# A nanobody against a Rhizobium head-tail adaptor protein

The target was a head-tail adaptor protein, or possibly one domain of it, from an unclassified Rhizobium. The binder was a 119-residue nanobody. All structures and binding changes described here are predictions of a computational model, not observations.

Target sequence: MRTDTIDPGRMTARMELEMPVDMPDGQGGTSRAFAAAGALWTLIEPRVALIAERRDETVVDVEHDVWIRHRADIAPGMRFRKGTRLFAILSAFDPDETRRYLVCRCREARS

Starting nanobody: EVQLVESGGGLVQPGGSLRLSCAASGRTSSILSVGWFRQAPGQEREFVALITWSEGTTDYSDSAKGRFTISRDNAKNTVYLQMNSLKPEDTGVYFCAARLRGGVALSYWGQGTQVTVSS

A model of the two together, with the target as the first chain:
């Protein structure tokens, strides 16, 4: 039996949700951009730093669990922004199936 | 697939109000969210407001907060944008866009309605 619970008062990180938008390009195709889709209060819990080598560079990716109030429109492909930091949403789930919260597993690429 | 048609644009003086409508038809039961965007000449489209279809959760850009209200009437398959205290910088073509079940992006666009705020 798990004894951990989320304290809503710990949702003190202000982030912007960004949604992908497929813009018509005027030539019969589309291009993808991201638009801010409002701000929300979150709890950011770091998980594990991932260190990888890409194109002869060392890249550090950090995974976070980002807790938000439940909403049905969150999906992989969206991202959170906090200033210059971007958190790609990899998955989201309702941790206790009560539709109160959503835990978004996110990856932040550090430059 | 879904079709979106905007209406309610026009010419208005600064400080005035307009109510835009975005009427949806087709596979409207698949709609997850609808957003309003605007585009001034020579500029990129910018986000104005978003509403989720089922829960009615709203989000606004900084420029829209306190002046604009997005709402929905799911029985009429219509999303509204009430715009108050309009300023000349609100001038542009206003588009609605929808995200459908099975996709992550706002991908289905209307053709837009012109809003002009000028004295």
């Amino acid at each position: 039996m798990r004894t951990d619970t989320i304290d809503p008062g710990r949702m003190t990180a202000r982030m912007e949700l960004e949604m992908p938008v497929d813009m018509p390009d005027g030539q019969g195709g589309t291009s993808r951009a991201f638009a801010a889709a409002g701000a929300l209060w979150t709890l950011i819990e770091p998980r594990v730093a991932l260190i990888a080598e890409r194109r002869d560079e060392t890249v550090v990716d950090v995974e976070h669990d980002v807790w938000i109030r439940h909403r049905a429109d969150i999906a992989p492909g969206m991202r959170f922004r906090k200033g210059t930091r971007l958190f790609a949403i990899l998955s989201a789930f309702d941790p206790d199936e009560t539709r109160r919260y959503l835990v978004c597993r996110c990856r932040e690429a550090r430059s | 697939e879904v079709q979106l048609v905007e209406s309610g644009g026009g010419l208005v003086q600064p400080g005035g109000s307009l109510r835009l409508s975005c009427a949806a038809s087709g596979r409207t039961s698949s709609i997850l969210s609808v957003g309003w965007f605007r585009q001034a000449p020579g500029q990129e489209r910018e986000f104005v407001a978003l509403i989720t279809w089922s829960e009615g959760t709203t989000d606004y850009s900084d420029s829209a907060k306190g002046r604009f209200t997005i709402s929905r009437d799911n029985a009429k398959n219509t999303v509204y944008l009430q715009m108050n205290s309009l300023k000349p910088e609100d001038t542009g073509v206003y588009f609605c866009a929808a995200r459908l079940r099975g996709g992550v992006a706002l991908s289905y666009w209307g053709q837009g309605t012109q809003v002009t705020v000028s004295s």

Residues are numbered sequentially along each chain, without an antibody numbering scheme.

The nanobody's CDR3 lay along a target strand, where its Leu106 made backbone hydrogen bonds with target Pro20 and Asp22. Framework residues Phe37, Arg45, Phe47 and Trp109 covered target Val21, Met23, Pro24, Ala36 and Ala37. CDR2 faced the target loop bearing Arg71 and Asp73. Each variant was made from, and compared with, the best design so far, called the current lead.

## p.Leu50Glu/p.Glu55Asp

With these two CDR2 edits, predicted affinity fell sharply. Leu50 had grazed target Met19, Ala37, Arg71 and Asp73, while Glu55 had rested on target Arg71 and formed a salt bridge with target Arg99. No reliable pose emerged. A carboxylate at position 50 may have been poorly suited to nonpolar neighbours and a nearby aspartate.

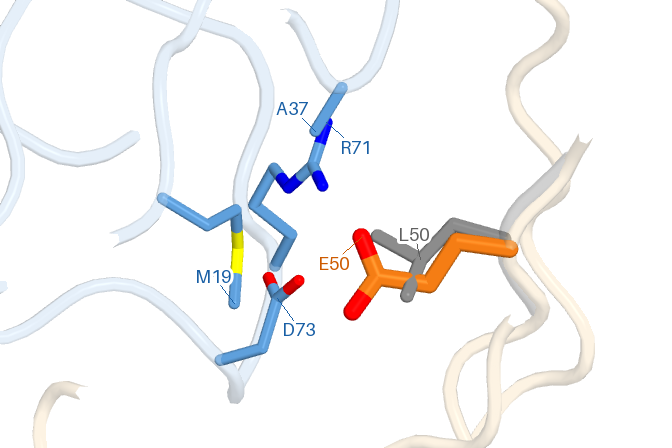
p.Leu50Glu laid onto the earlier pose by target Met19, Ala37, Arg71 and Asp73, with the old side chain gray, the new orange and target residues blue. These views use one predicted model apiece and draw its polar contacts as dashes; some don't hold up in repeat predictions, and the text doesn't count them.

## p.Glu55Asp

On its own, p.Glu55Asp left predicted binding essentially unchanged. The shorter acid lost the salt bridge and only brushed target Ala72 and Arg99. That bridge thus seemed dispensable, and Glu50 the likelier cause of the previous loss. The starting design remained the lead.

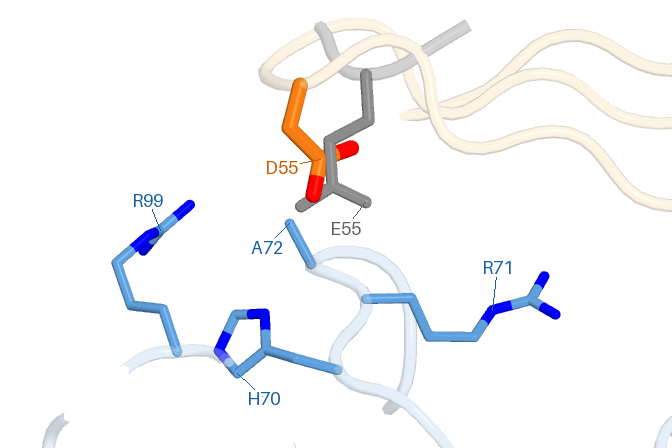
p.Glu55Asp beside target Arg71, Ala72 and Arg99.

## p.Ser107Val

This CDR3 edit was expected to hurt considerably. Ser107 had hydrogen-bonded to target Asp22, and with valine the complex could not be modelled reliably. A branched hydrocarbon presumably left that carboxylate without a polar partner.

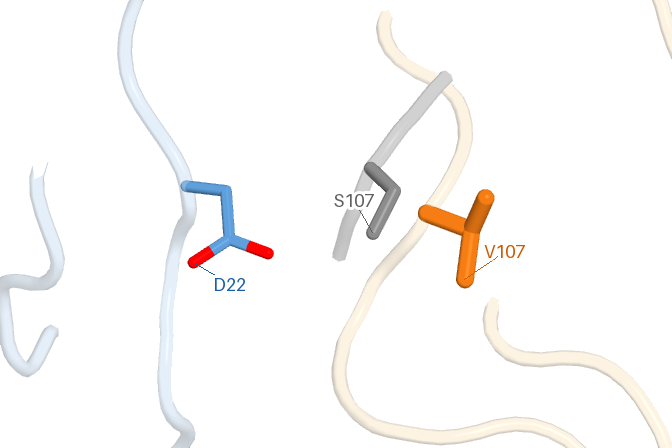
p.Ser107Val beside target Asp22.

## p.Thr52Val/p.Glu55Asp

The modelled interface improved with this CDR2 pair, which became the current lead. Val52 sat against target Asp73, as the similarly shaped threonine had. Asp55 now hydrogen-bonded to the backbone of target Ala72, and the binder's Thr57 reached target Arg71. Since Asp55 alone had been neutral, the gain probably came from Val52 or from the two together.

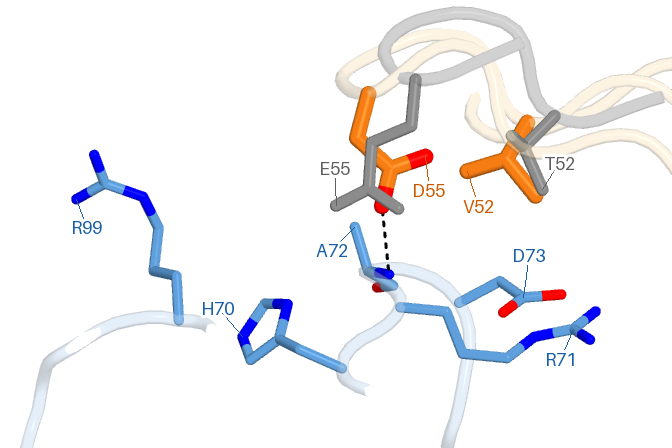
p.Thr52Val/p.Glu55Asp near target Arg71, Ala72 and Asp73.

## p.Val52Ile/p.Arg99Tyr

Predicted binding was greatly reduced by these edits in CDR2 and CDR3. Ile52 still touched target Asp73, but Tyr99 gave up arginine's hydrogen bond to that residue's backbone and lay against target Met19. The pose shifted, forming some new contacts but breaking those of the binder's Leu50, Asp55 and Thr57. Either edit could have been responsible.

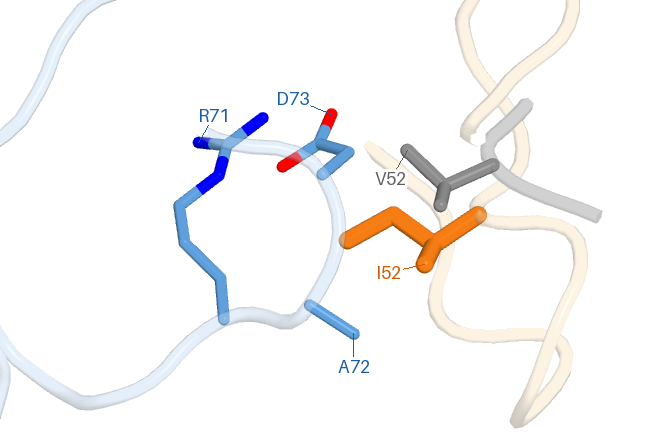
p.Val52Ile near target Arg71, Ala72 and Asp73.

## p.Leu50Phe/p.Arg99Lys

This pair was predicted to impair binding severely. Lys99 kept the hydrogen bond to the target's Asp73 backbone, and Phe50 added target Asp73 to leucine's contact with Met19. However, target Arg71 lost both its contact with the binder's Thr57 and its salt bridge with the binder's Asp59. The ring may have crowded CDR2, though its effect could not be separated from lysine's.

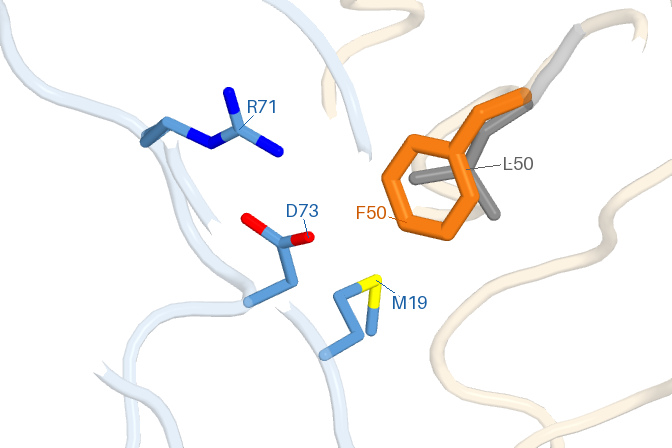
p.Leu50Phe among target Met19, Arg71 and Asp73.

## p.Arg99Tyr/p.Ser107His

With these two CDR3 edits, the modelled interface deteriorated badly. They replaced side chains that had hydrogen-bonded to target Asp22 and the Asp73 backbone, and no dependable pose remained. Rigid rings may have been unable to reproduce those bonds, but neither edit was tested alone.

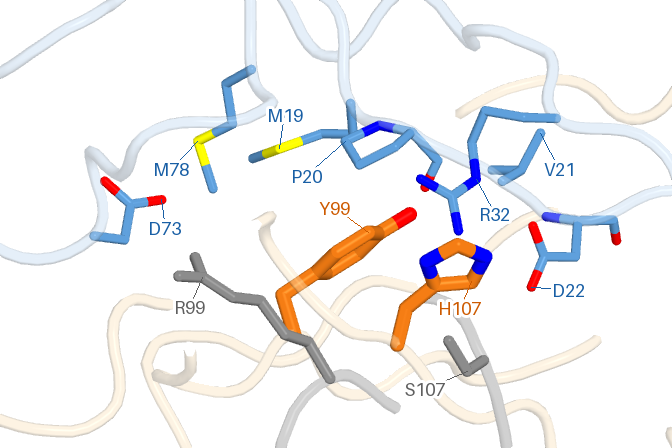
p.Arg99Tyr/p.Ser107His near target Met19, Asp22, Asp73 and Met78.

## p.Thr58Arg/p.Gly103Asp

Predicted affinity rose with this pair, and both edits were carried forward. Neither position, in CDR2 and CDR3 respectively, touched the target consistently before or after. Elsewhere, the binder's Leu32 met target Asp73 while its Val104 left target Gly77. These small changes did not explain the gain.

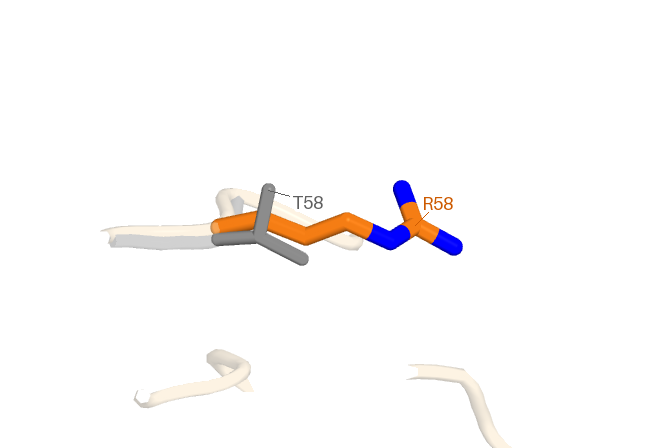
p.Thr58Arg, with no target residue near enough to draw.

## p.Trp53Leu

This CDR2 edit was expected to help, and it joined the current lead. Neither tryptophan nor leucine held a stable target contact. The binder's Val104 regained target Gly77, while its Val52 and Ala105 lost target Ala72 and Val21, respectively. Any benefit was presumably indirect, perhaps through the loop's shape.

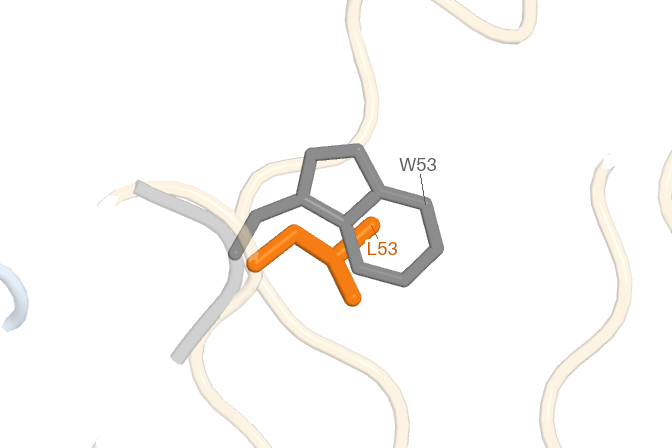
p.Trp53Leu, with no target residue near enough to draw.

## p.Thr57Ser/p.Asp59Tyr

Together, these CDR2 edits made predicted affinity fall steeply. Ser57 lost threonine's contact with target Arg71. Tyr59 lay against target Arg71 and Asp73 and bonded to the Ala72 backbone, while the binder's Asp55 lost its own bond there. Removing Asp59 relieved a like-charge approach to target Asp73 but sacrificed the Arg71 salt bridge, possibly a poor trade.

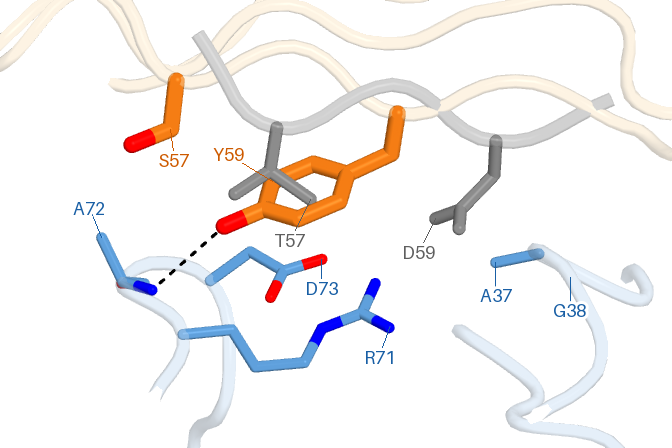
p.Thr57Ser/p.Asp59Tyr near target Ala37, Arg71, Ala72 and Asp73.

## p.Asp55Leu

Predicted binding was much reduced by p.Asp55Leu. Leucine leaned on target Arg71 but could not replace the hydrogen bond to the Ala72 backbone. The binder's Leu32, Thr57 and Arg99 also lost their hold on that target loop, suggesting that the aspartate had helped seat the surrounding residues.

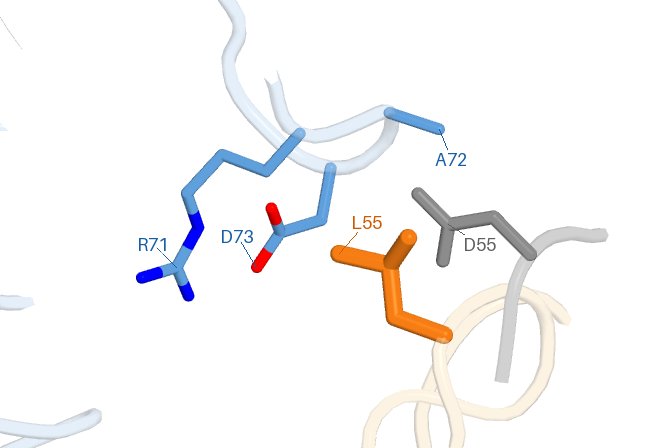
p.Asp55Leu beside target Arg71, Ala72 and Asp73.

## p.Leu106Phe

This CDR3 edit left predicted affinity about level and was not kept. Phe106 lost leucine's contact with target Val21 but retained Met19 and the backbone bonds to Pro20 and Asp22. Those bonds need no particular side chain, which may explain why another large hydrophobic residue was tolerated.

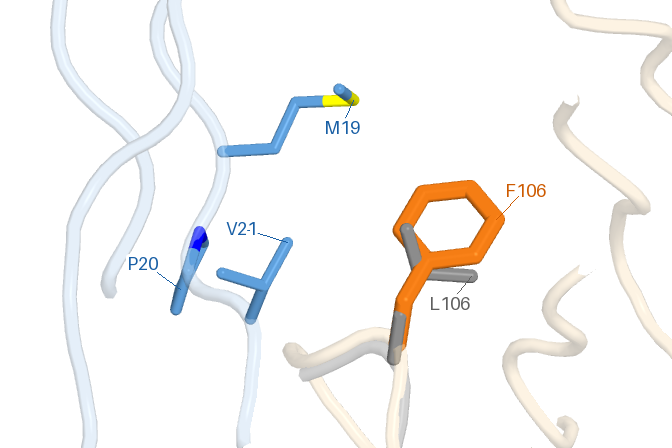
p.Leu106Phe against target Met19, Pro20 and Val21.

## p.Asp55Met

The modelled interface deteriorated markedly with p.Asp55Met. Methionine still touched target Ala72, but without the hydrogen bond, and the binder's Leu32 and Asp59 left target Asp73 and Ala37, respectively. Even a flexible nonpolar chain appeared a poor substitute for the acid.

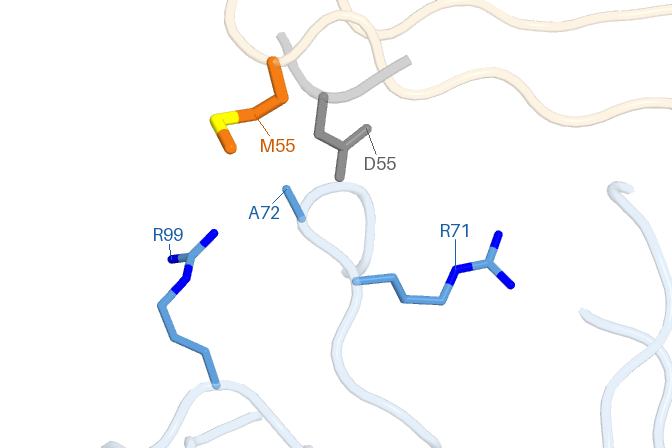
p.Asp55Met beside target Arg71, Ala72 and Arg99.

## p.Leu32Tyr/p.Val104Asn

These edits in CDR1 and CDR3 were expected to hurt greatly. Leu32 had touched target Asp73, and Val104 had nestled against target Pro20 and Gly77. The variant yielded no trustworthy pose. An amide on that nonpolar patch or added bulk at position 32 could each have been the cause.

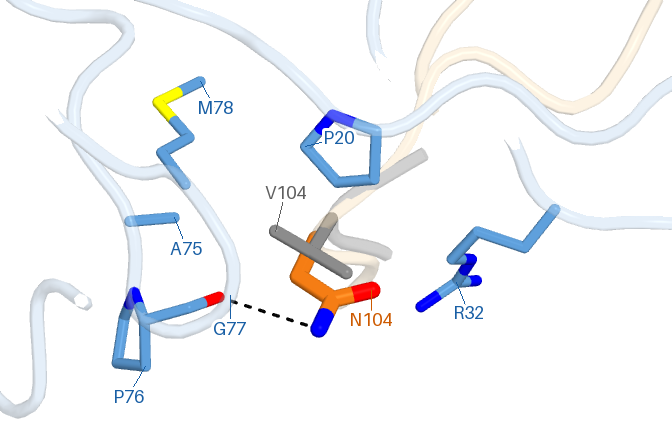
p.Val104Asn near target Pro20, Pro76, Gly77 and Met78.

## p.Asp55Val/p.Thr57Gln

Predicted affinity fell far with this CDR2 pair. Val55 merely skimmed target Ala72, with no hydrogen bond, and Gln57 drifted from target Arg71 toward Ala37 and Gly38. The binder's Arg99 also lost its bond to target Asp73. This matched the other nonpolar replacements at position 55, although Gln57 may have contributed.

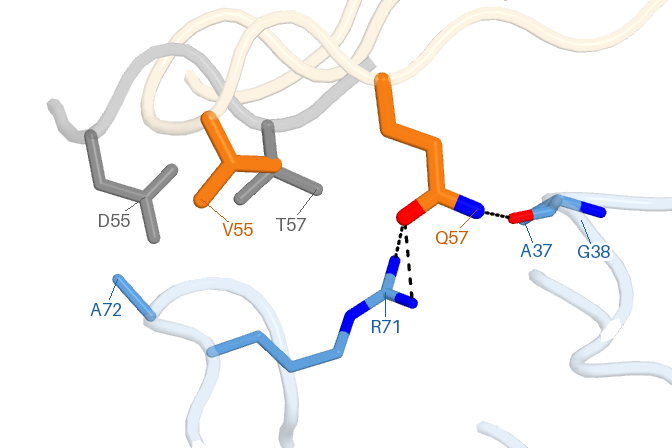
p.Asp55Val/p.Thr57Gln near target Ala37, Gly38, Arg71 and Ala72.

## p.Leu50Ser/p.Leu106Ser

Exchanging both leucines for serine was predicted to impair binding heavily. Both had contacted target Met19, and Leu106 had also covered target Val21. The variant could not be placed with confidence, plausibly because small polar side chains left this hydrophobic surface uncovered.

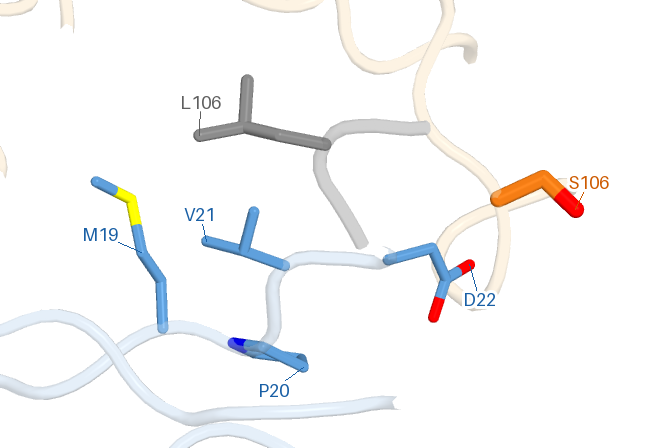
p.Leu106Ser laid onto the earlier pose by target Met19, Pro20, Val21 and Asp22.

## p.Arg99Met

Predicted binding was reduced by this CDR3 edit. Met99 lay against target Asp73 and Met78 but lost the hydrogen bond to the Asp73 backbone, and the binder's Phe37 left target Val21 and Ala35. The added nonpolar contact apparently did not compensate.

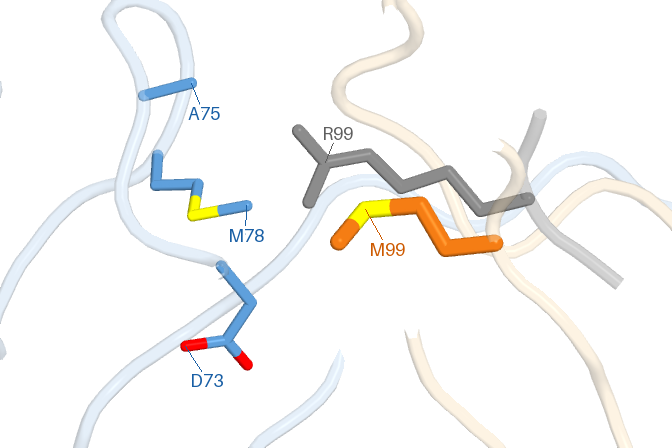
p.Arg99Met beside target Asp73, Ala75 and Met78.

## p.Ser107Arg

With p.Ser107Arg, predicted binding was practically unchanged, and the current lead stood. Arginine replaced serine's hydrogen bond to target Asp22 with a salt bridge, but came close to target Arg32. The attraction and repulsion may have cancelled.

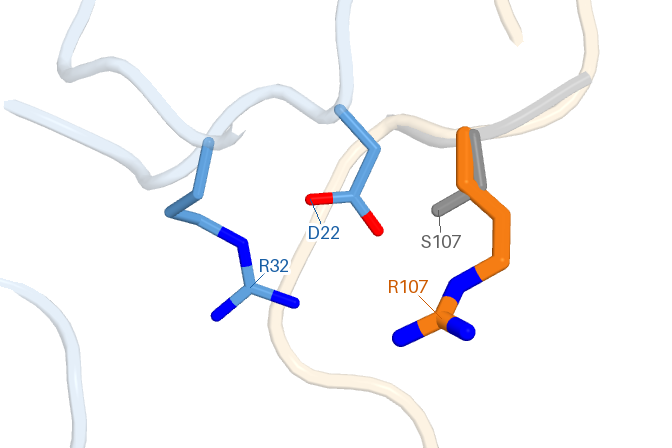
p.Ser107Arg beside target Asp22 and Arg32.

## The resulting design

The best design overall carried p.Thr52Val/p.Trp53Leu/p.Glu55Asp/p.Thr58Arg/p.Gly103Asp. Its predicted binding was greatly improved over the start, and its interface was modelled with confidence.

Final nanobody: EVQLVESGGGLVQPGGSLRLSCAASGRTSSILSVGWFRQAPGQEREFVALIVLSDGTRDYSDSAKGRFTISRDNAKNTVYLQMNSLKPEDTGVYFCAARLRGDVALSYWGQGTQVTVSS

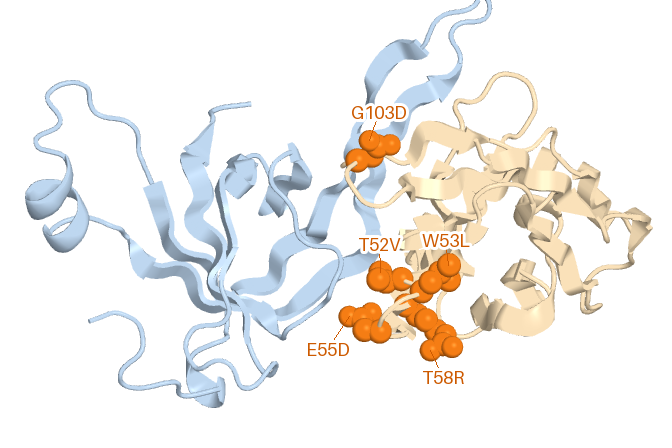
The final complex, with the target pale blue, the binder pale orange and side chains that differ from the start as orange spheres.

## What the target wants from a binder

Along the target strand from Met19 to Pro24, the predictions favored backbone pairing through binder position 106, with leucine or phenylalanine there. Hydrophobic cover came from the binder's Leu50 and Val104 and from its framework Phe37, Phe47 and Trp109, which were never varied. Target Asp22 was best served by a hydrogen-bond donor at position 107, either serine or arginine.

At the target's Arg71 to Asp73 loop, the predictions favored the binder's Val52 with Asp55 bonding to the Ala72 backbone, Arg99 bonding to the Asp73 backbone, and Thr57 and Asp59 engaging Arg71. They also favored Leu53 and the Arg58/Asp103 pair, which had no steady target contact and whose benefit remained unexplained.

The clearest things to avoid were nonpolar replacements of the polar contacts at binder positions 55, 99 and 107. Polar or bulkier residues at position 50, and polar ones at 104 or 106, also looked unfavorable, though they were tested only alongside other edits.